User: The target is a DUF5655 domain-containing protein from Actinomycetes: MASGLGPMEVRVSKSQVSFRRRRGFAYLWRPGAYVKSMVPVVLSLALPFQAASPRFKQIAHPAPNIWMHHLELLDVSQLDDEVQQWMRQAYESAA

The starting binder is this nanobody: ELQLVESGGGLVQAGGSLTVSCAASGFTYSVFVSGWSRQAPGKERELVAGIFGHSLMFYADTVKGRFTISRDNAKNTLYLQMNSLKPEDTAMYYCARFVFDDEKGEFPRYWGQGTQVTVSG

The predicted pose of the binder on its target:
Amino acid sequence: MASGLGPMEVRVSKSQVSFRRRRGFAYLWRPGAYVKSMVPVVLSLALPFQAASPRFKQIAHPAPNIWMHHLELLDVSQLDDEVQQWMRQAYESAA
Amino acid sequence: ELQLVESGGGLVQAGGSLTVSCAASGFTYSVFVSGWSRQAPGKERELVAGIFGHSLMFYADTVKGRFTISRDNAKNTLYLQMNSLKPEDTAMYYCARFVFDDEKGEFPRYWGQGTQVTVSG
Repeated sequence: MASGLGPMEVRVSKSQVSFRRRRGFAYLWRPGAYVKSMVPVVLSLALPFQAASPRFKQIAHPAPNIWMHHLELLDVSQLDDEVQQWMRQAYESAA
Repeated sequence: ELQLVESGGGLVQAGGSLTVSCAASGFTYSVFVSGWSRQAPGKERELVAGIFGHSLMFYADTVKGRFTISRDNAKNTLYLQMNSLKPEDTAMYYCARFVFDDEKGEFPRYWGQGTQVTVSG
């Protein structure tokens, strides 16, 4: 309980899991059937700033206050404390 | 193949407590989200608690502070401790695991058969 996030909606489709408040703030998805299993999962995080980390494969700026950070995941062990902090920041920004 | 079996449901008085559990077998996939959903009659299924990755827990607003999700990795078992139960918590509770199936390129979702929790006033 102590380190959890607050209320949210989780929406699941065949291709992605999205985490939502007023808007989507985090997404788990696969790049698509056209790409062999080199990258099994991507975590995309909507942050109000551009995070300085080499872990992000790509960062897009689709809106003035939204920076979409794409993190490639090969295993769940990569969802470490740093990723959890980014997830928390994305969650708070989507209030 | 992953199979999930929920247990621990039952009839409980309002204000009471109950723990439901979910034993998993056939676990061969990376599990990115583990959680509990519930479905009350006439309502859509809603996610009430979950664990993202290893330890990032999240809760629906309607259960925050009353429900606690936890996991025993040695037993491959997920728990939901429910305290201060209310009649509106009455629902079928389902364990869920969201995994990635590399061969199919999909996010298959696994649910158990559910365990009924009934809270009476």

Where do they meet?

Expert: The site spans target strands, helices and loops. The nanobody's CDR2 lies against the target's Leu5, Met8, Phe19, Gln84 and Met87, while CDR3 covers Val12, Val17, Leu28, Trp29 and Arg30. CDR1 reaches the target's Val41, Val76 and Leu79. Numbering is sequential along each chain, with no antibody scheme applied. All structures and effects on binding here are computed, and none has been measured.

User: What does F98I do to the starting design?

Expert: It outperforms the start by a wide margin in silico. In CDR3, Phe98 rests on target Val12, whereas Ile98 reaches both Val12 and Val17. Binder Arg109 also gains a hydrogen bond to the backbone of target Val10. A compact, branched side chain probably fits these valines better than a ring does. This variant becomes the template, the design that further mutations build on.

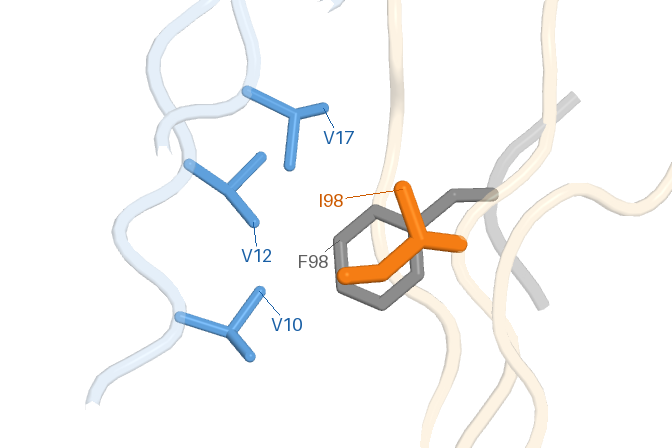
F98I beside target Val10, Val12 and Val17, with the old side chain gray, the new one orange and target residues blue. Each close-up shows one of several predicted models, with close polar atoms joined by dashes; a bond that most other predictions lack is treated as absent in the text.

User: How about S30N/F107V?

Expert: This variant badly underperforms the template, and no reliable pose emerges. In the template, CDR1's Ser30 only grazes target Val76, but CDR3's Phe107 sits against target Ser15, Gln16, Val17, Leu28, Trp29 and Val41. Valine may be too small for that patch, though this pair cannot separate the two mutations.

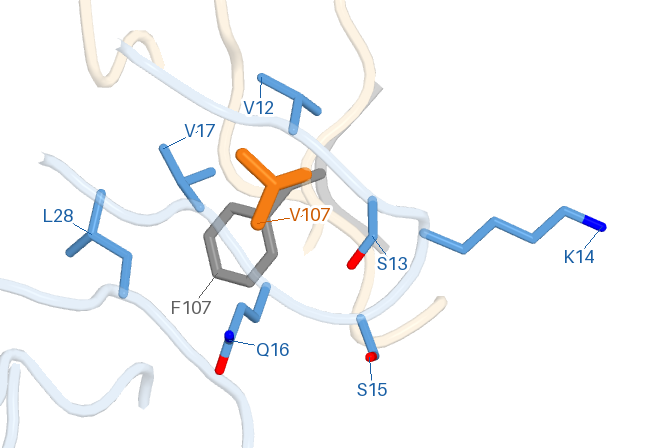
F107V, overlaid on the template's pose, near target Lys14, Val17 and Leu28.

User: And E103D?

Expert: It performs about level with the template, which is retained. Neither glutamate nor the shorter aspartate makes a lasting target contact from this CDR3 position.

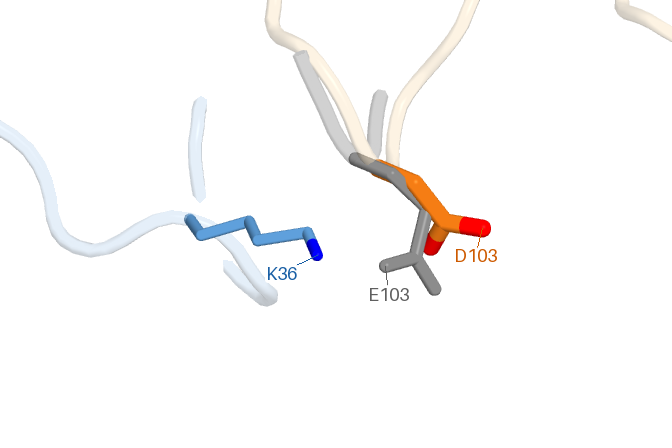
E103D shown with target Lys36.

User: What happens with S55I/E103D?

Expert: The pair underperforms heavily in silico. Since E103D alone is neutral, S55I in CDR2 is the likely cause. Ser55 hydrogen-bonds to target Gln84, while isoleucine, lacking a hydroxyl, simply leans on Gln84 and Met87. The pose shifts: binder Val31 picks up target Leu73 and Asp75, but binder Phe32 loses target Leu28, Val41 and Val76.

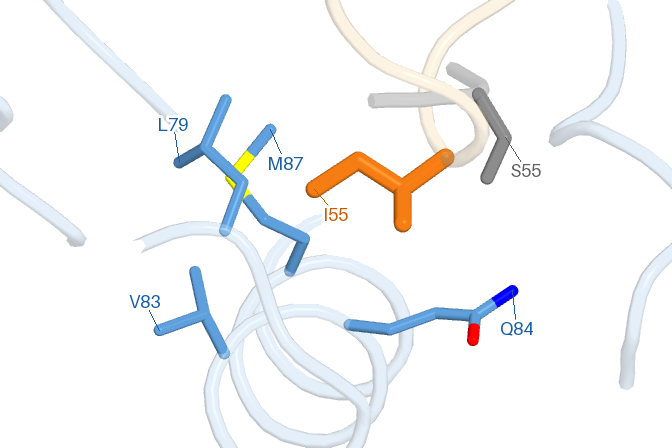
S55I near target Gln84 and Met87, with the old binder overlaid on the new pose.

User: How does S30R/F52I compare?

Expert: It outperforms the template and replaces it, so both mutations are carried forward. Binder Arg30 only skims the target around Val39 and Val76. In CDR2, Ile52 keeps the phenylalanine's contacts with target Phe19 and Met87, gives up Leu43 and Leu79, and adds Met8. Binder His54 gains contact with target Ser77, although the loop's backbone hydrogen bonds to target Gln84 disappear. The smaller side chain may let CDR2 settle more comfortably, but neither mutation is isolated here.

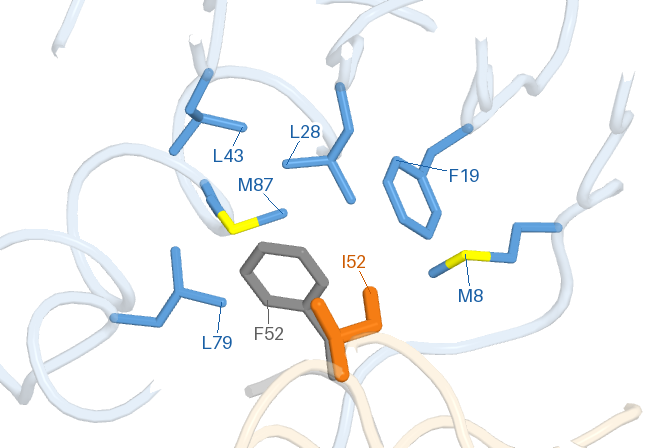
F52I among target Met8, Phe19, Leu43, Leu79 and Met87.

User: What about M57D?

Expert: The prediction is essentially unchanged, and Met57 stays. This CDR2 residue forms a backbone-to-backbone hydrogen bond with target Leu5, which aspartate also makes. That probably explains why such a different side chain is tolerated.

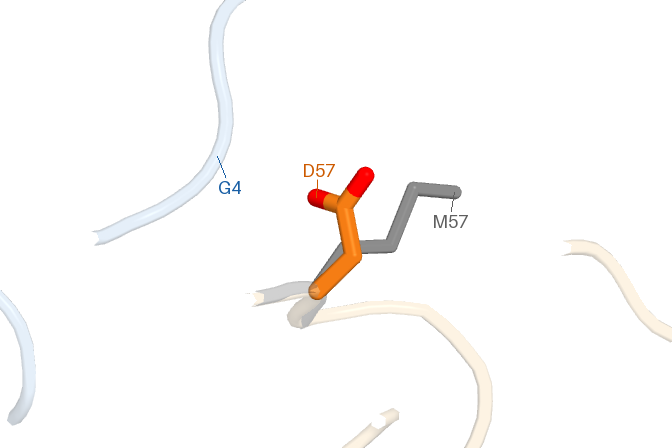
M57D beside target Gly4.

User: What is the effect of L56D/G105L?

Expert: In silico it underperforms severely, with no dependable pose. The template's Leu56, in CDR2, nestles against target Leu5, Gln84 and Met87, while Gly105, in CDR3, hardly meets target Lys14 and Arg30. Placing a charge against leucine and methionine is plausibly costly, though G105L could contribute.

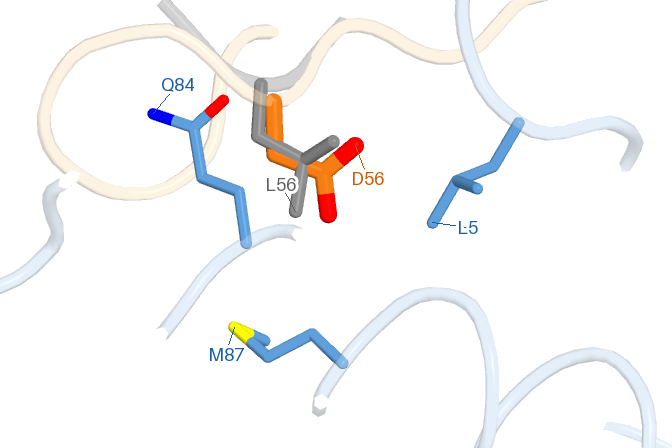
L56D, superimposed on the template's pose, with target Leu5, Gln84 and Met87.

User: How does F107W fare?

Expert: It roughly ties with the template, so Phe107 remains. Tryptophan covers the same target residues but lacks the backbone hydrogen bond to target Lys14. The patch seems to accept a larger ring without rewarding it.

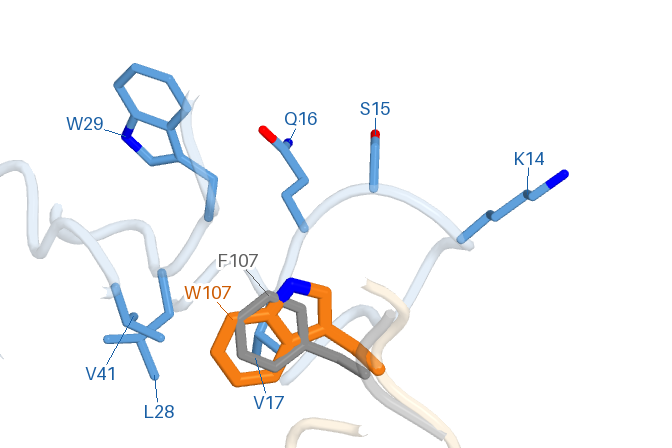
F107W against target Lys14, Val17, Leu28, Trp29 and Val41.

User: And S55H/Y59T?

Expert: That combination underperforms. Histidine loses Ser55's hydrogen bond to target Gln84 and scarcely reaches that residue. Further along CDR2, Tyr59 bonds backbone to backbone with target Leu5, whereas Thr59 pairs with Met8. Either change might unsettle the loop.

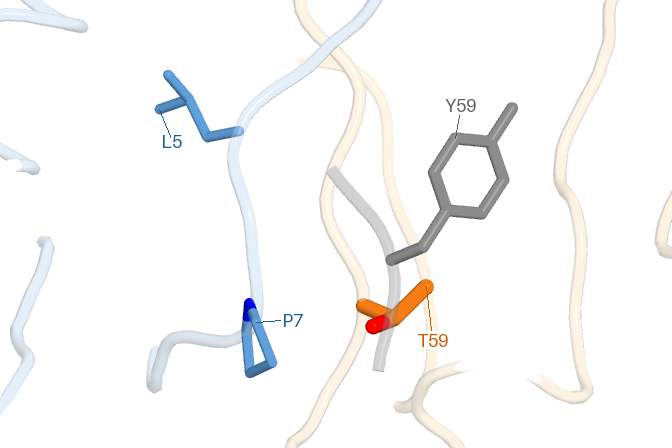
Y59T near target Leu5 and Pro7.

User: What comes of F32W/G53Y?

Expert: It underperforms by a large margin. In CDR1, Trp32 keeps target Leu28 and Val41 but trades Val76 and Leu79 for Leu73. CDR2's Tyr53 now lies on target Val76 and Leu79, which glycine only brushes. Binder His54 loses target Ser77, and binder Leu56 loses target Gln84. Together, the two enlargements may crowd this part of the interface.

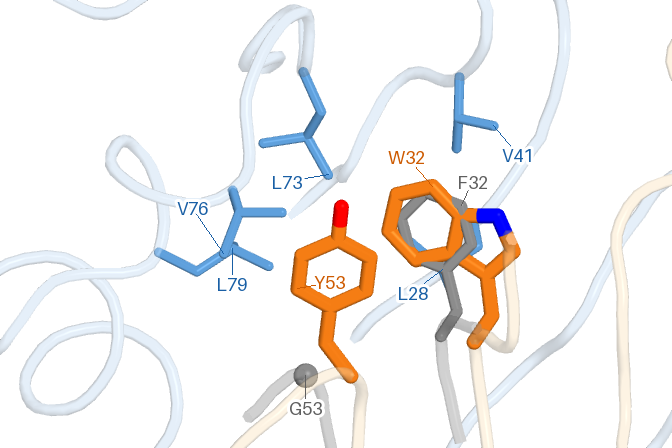
F32W/G53Y with target Leu28, Val41, Leu73, Val76 and Leu79.

User: What does R30N do in the binder?

Expert: It makes no appreciable difference, and the template keeps Arg30. Arginine's glancing contacts shrink to a light touch on target Val76. This tolerance suggests that F107V drives the loss in S30N/F107V. It also hints that F52I matters more in S30R/F52I, although this comparison uses asparagine rather than the original serine.

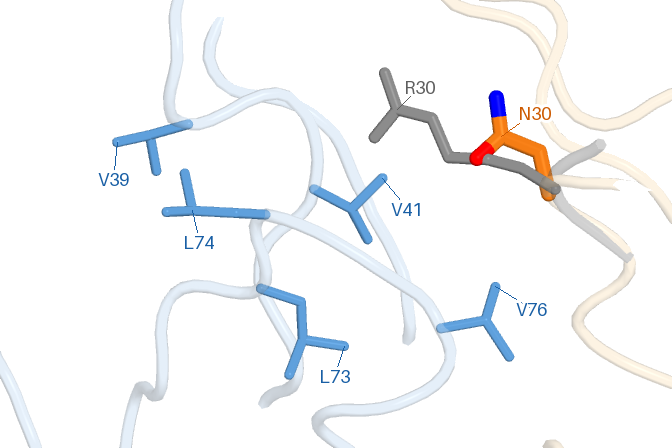
R30N near target Val39, Val41, Leu73, Leu74 and Val76.

User: How about F58I/F100E?

Expert: The template outperforms this variant in silico. CDR2's Phe58 touches target Leu5 and Met8, but isoleucine retains only Met8. In CDR3, Glu100 still meets target Val41 and replaces the ring's packing against target Arg30 with a salt bridge, and binder Asp102 forms one there too. Meanwhile, binder Ile52 loses target Met8, and binder Phe107 loses target Gln16. The new charge pairs apparently do not repay the lost packing.

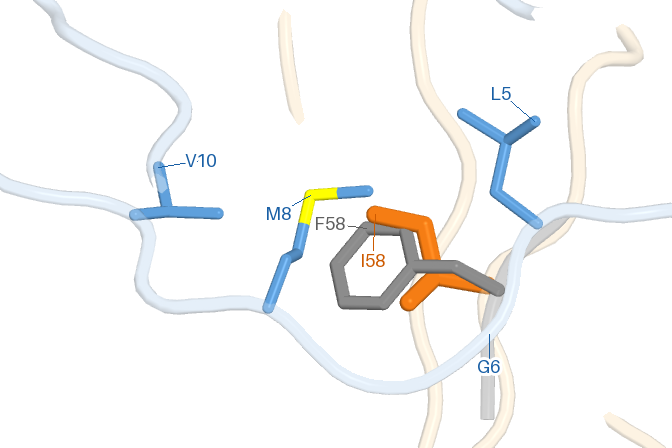
F58I alongside target Leu5, Gly6, Met8 and Val10.

User: What is predicted for L56R/E106R?

Expert: It underperforms sharply and cannot be placed on the target with confidence. Arginine brings bulk and charge to Leu56's largely nonpolar site. In CDR3, Glu106 lies against target Lys14, so reversing its charge could add repulsion. Both explanations are plausible, and neither is isolated.

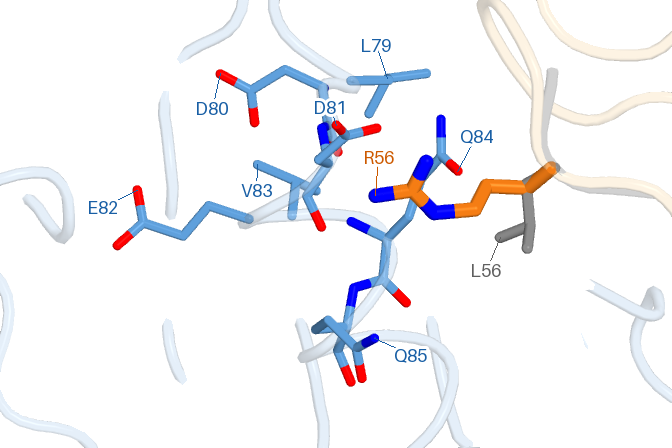
L56R, laid onto the template's pose, near target Leu79, Asp80, Asp81 and Gln84.

User: And G105Q/F107L?

Expert: This one is on a par with the template and is not adopted. Binder Gln105 adds a hydrogen bond to target Arg30. Leu107 holds target Val17, Leu28 and Trp29 but drops the ring's other contacts, and binder Glu106 loses target Lys14. Leucine may preserve the essential packing, or the new bond may offset a loss.

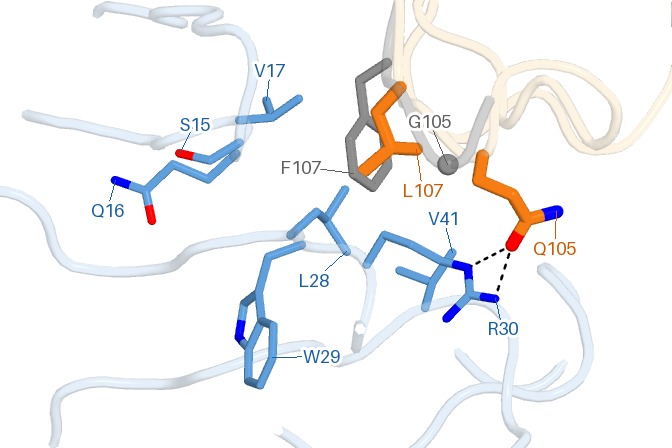
G105Q/F107L with target Val17, Leu28, Trp29 and Arg30.

User: Where does H54S/I98E land?

Expert: It greatly underperforms the template in silico and yields no trustworthy pose. In the template, CDR2's His54 rests against target Val76 and Ser77, and CDR3's Ile98 meets target Val12 and Val17. Glutamate would put a charge against those nonpolar valines, which is probably costly, though shrinking histidine to serine may also sacrifice useful contact.

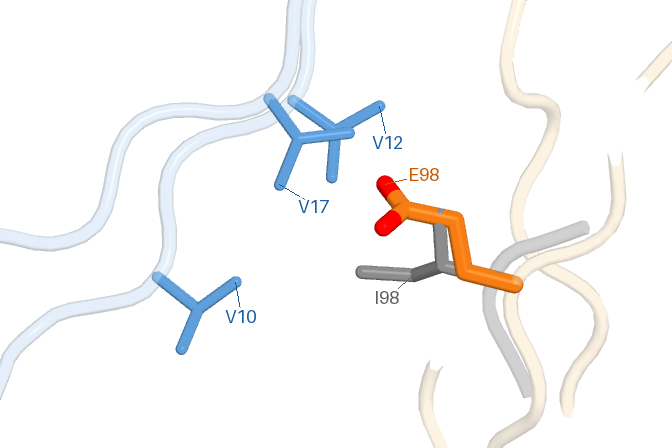
I98E, overlaid on the template's pose, beside target Val10, Val12 and Val17.

User: What does G105W give?

Expert: The result is about even, so Gly105 stays. Tryptophan settles against target Arg30 and Ala33 and makes a backbone hydrogen bond to that arginine, where glycine has only faint contact. The contacts do not explain why this brings no gain.

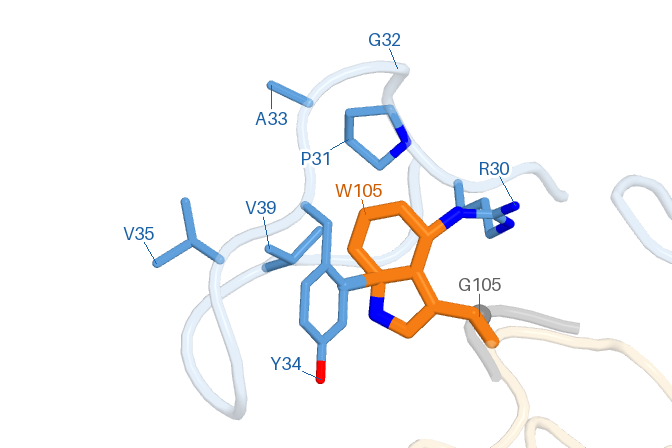
G105W beside target Arg30, Pro31, Ala33 and Tyr34.

User: How does S55H/L56Q do?

Expert: It underperforms in silico. His55 again lacks the hydrogen bond to target Gln84, and Gln56 keeps target Leu5 and Gln84 but loses Met87. Binder Arg109 also loses its bond to the backbone of target Val10. The result fits a preference for serine at 55 and a nonpolar residue at 56, without showing which matters more.

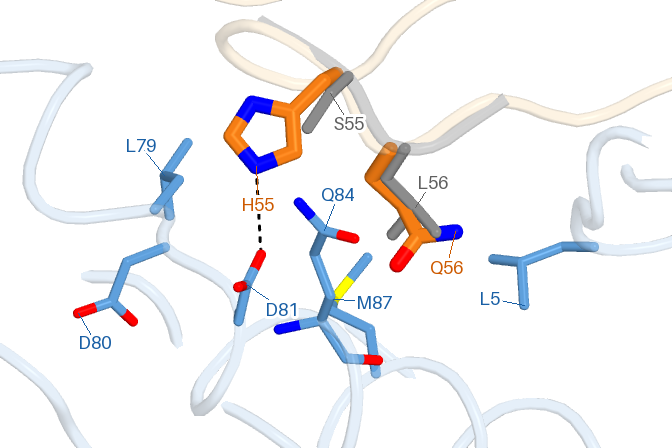
S55H/L56Q near target Leu5, Gln84 and Met87.

User: Which design ranks highest overall?

Expert: The template carrying S30R/F52I/F98I does. It far outperforms the start in silico, and its interface is predicted with confidence. Its sequence is: ELQLVESGGGLVQAGGSLTVSCAASGFTYRVFVSGWSRQAPGKERELVAGIIGHSLMFYADTVKGRFTISRDNAKNTLYLQMNSLKPEDTAMYYCARIVFDDEKGEFPRYWGQGTQVTVSG

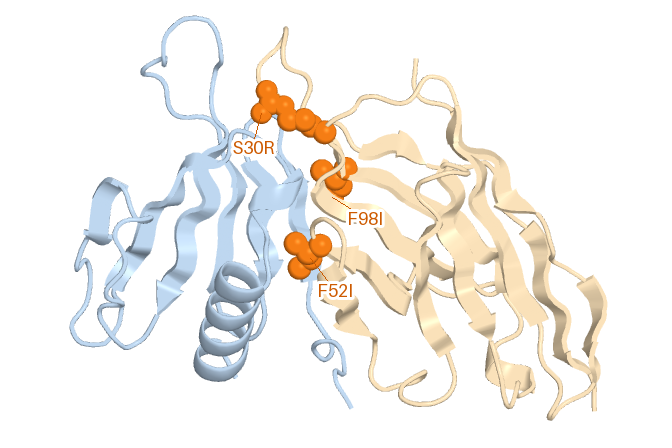
The whole final complex, with the target pale blue, the binder pale orange and the side chains of S30R/F52I/F98I as orange spheres.

User: What does this target want from a binder?

Expert: The predictions favor well-fitted nonpolar side chains. In CDR3, that means isoleucine at 98 against target Val12 and Val17, and a sizeable hydrophobic residue at 107 over target Val17, Leu28 and Trp29. Phenylalanine and tryptophan both serve there, as does leucine alongside Gln105, but valine appears too small.

In CDR2, the favored arrangement has Ile52 on target Phe19 and Met87, Leu56 on Leu5 and Met87, Phe58 on Leu5 and Met8, and the small, polar Ser55 hydrogen-bonded to Gln84. CDR1's Phe32 covers the target patch around Val41 and Val76. These preferences are less certain because they come from paired mutations.

Binder positions 30, 57, 103 and 105 each tolerate a single substitution with no predicted gain. The models argue against a charge at 56 or 98, a bulkier residue at 55, and enlarging 32 and 53 together.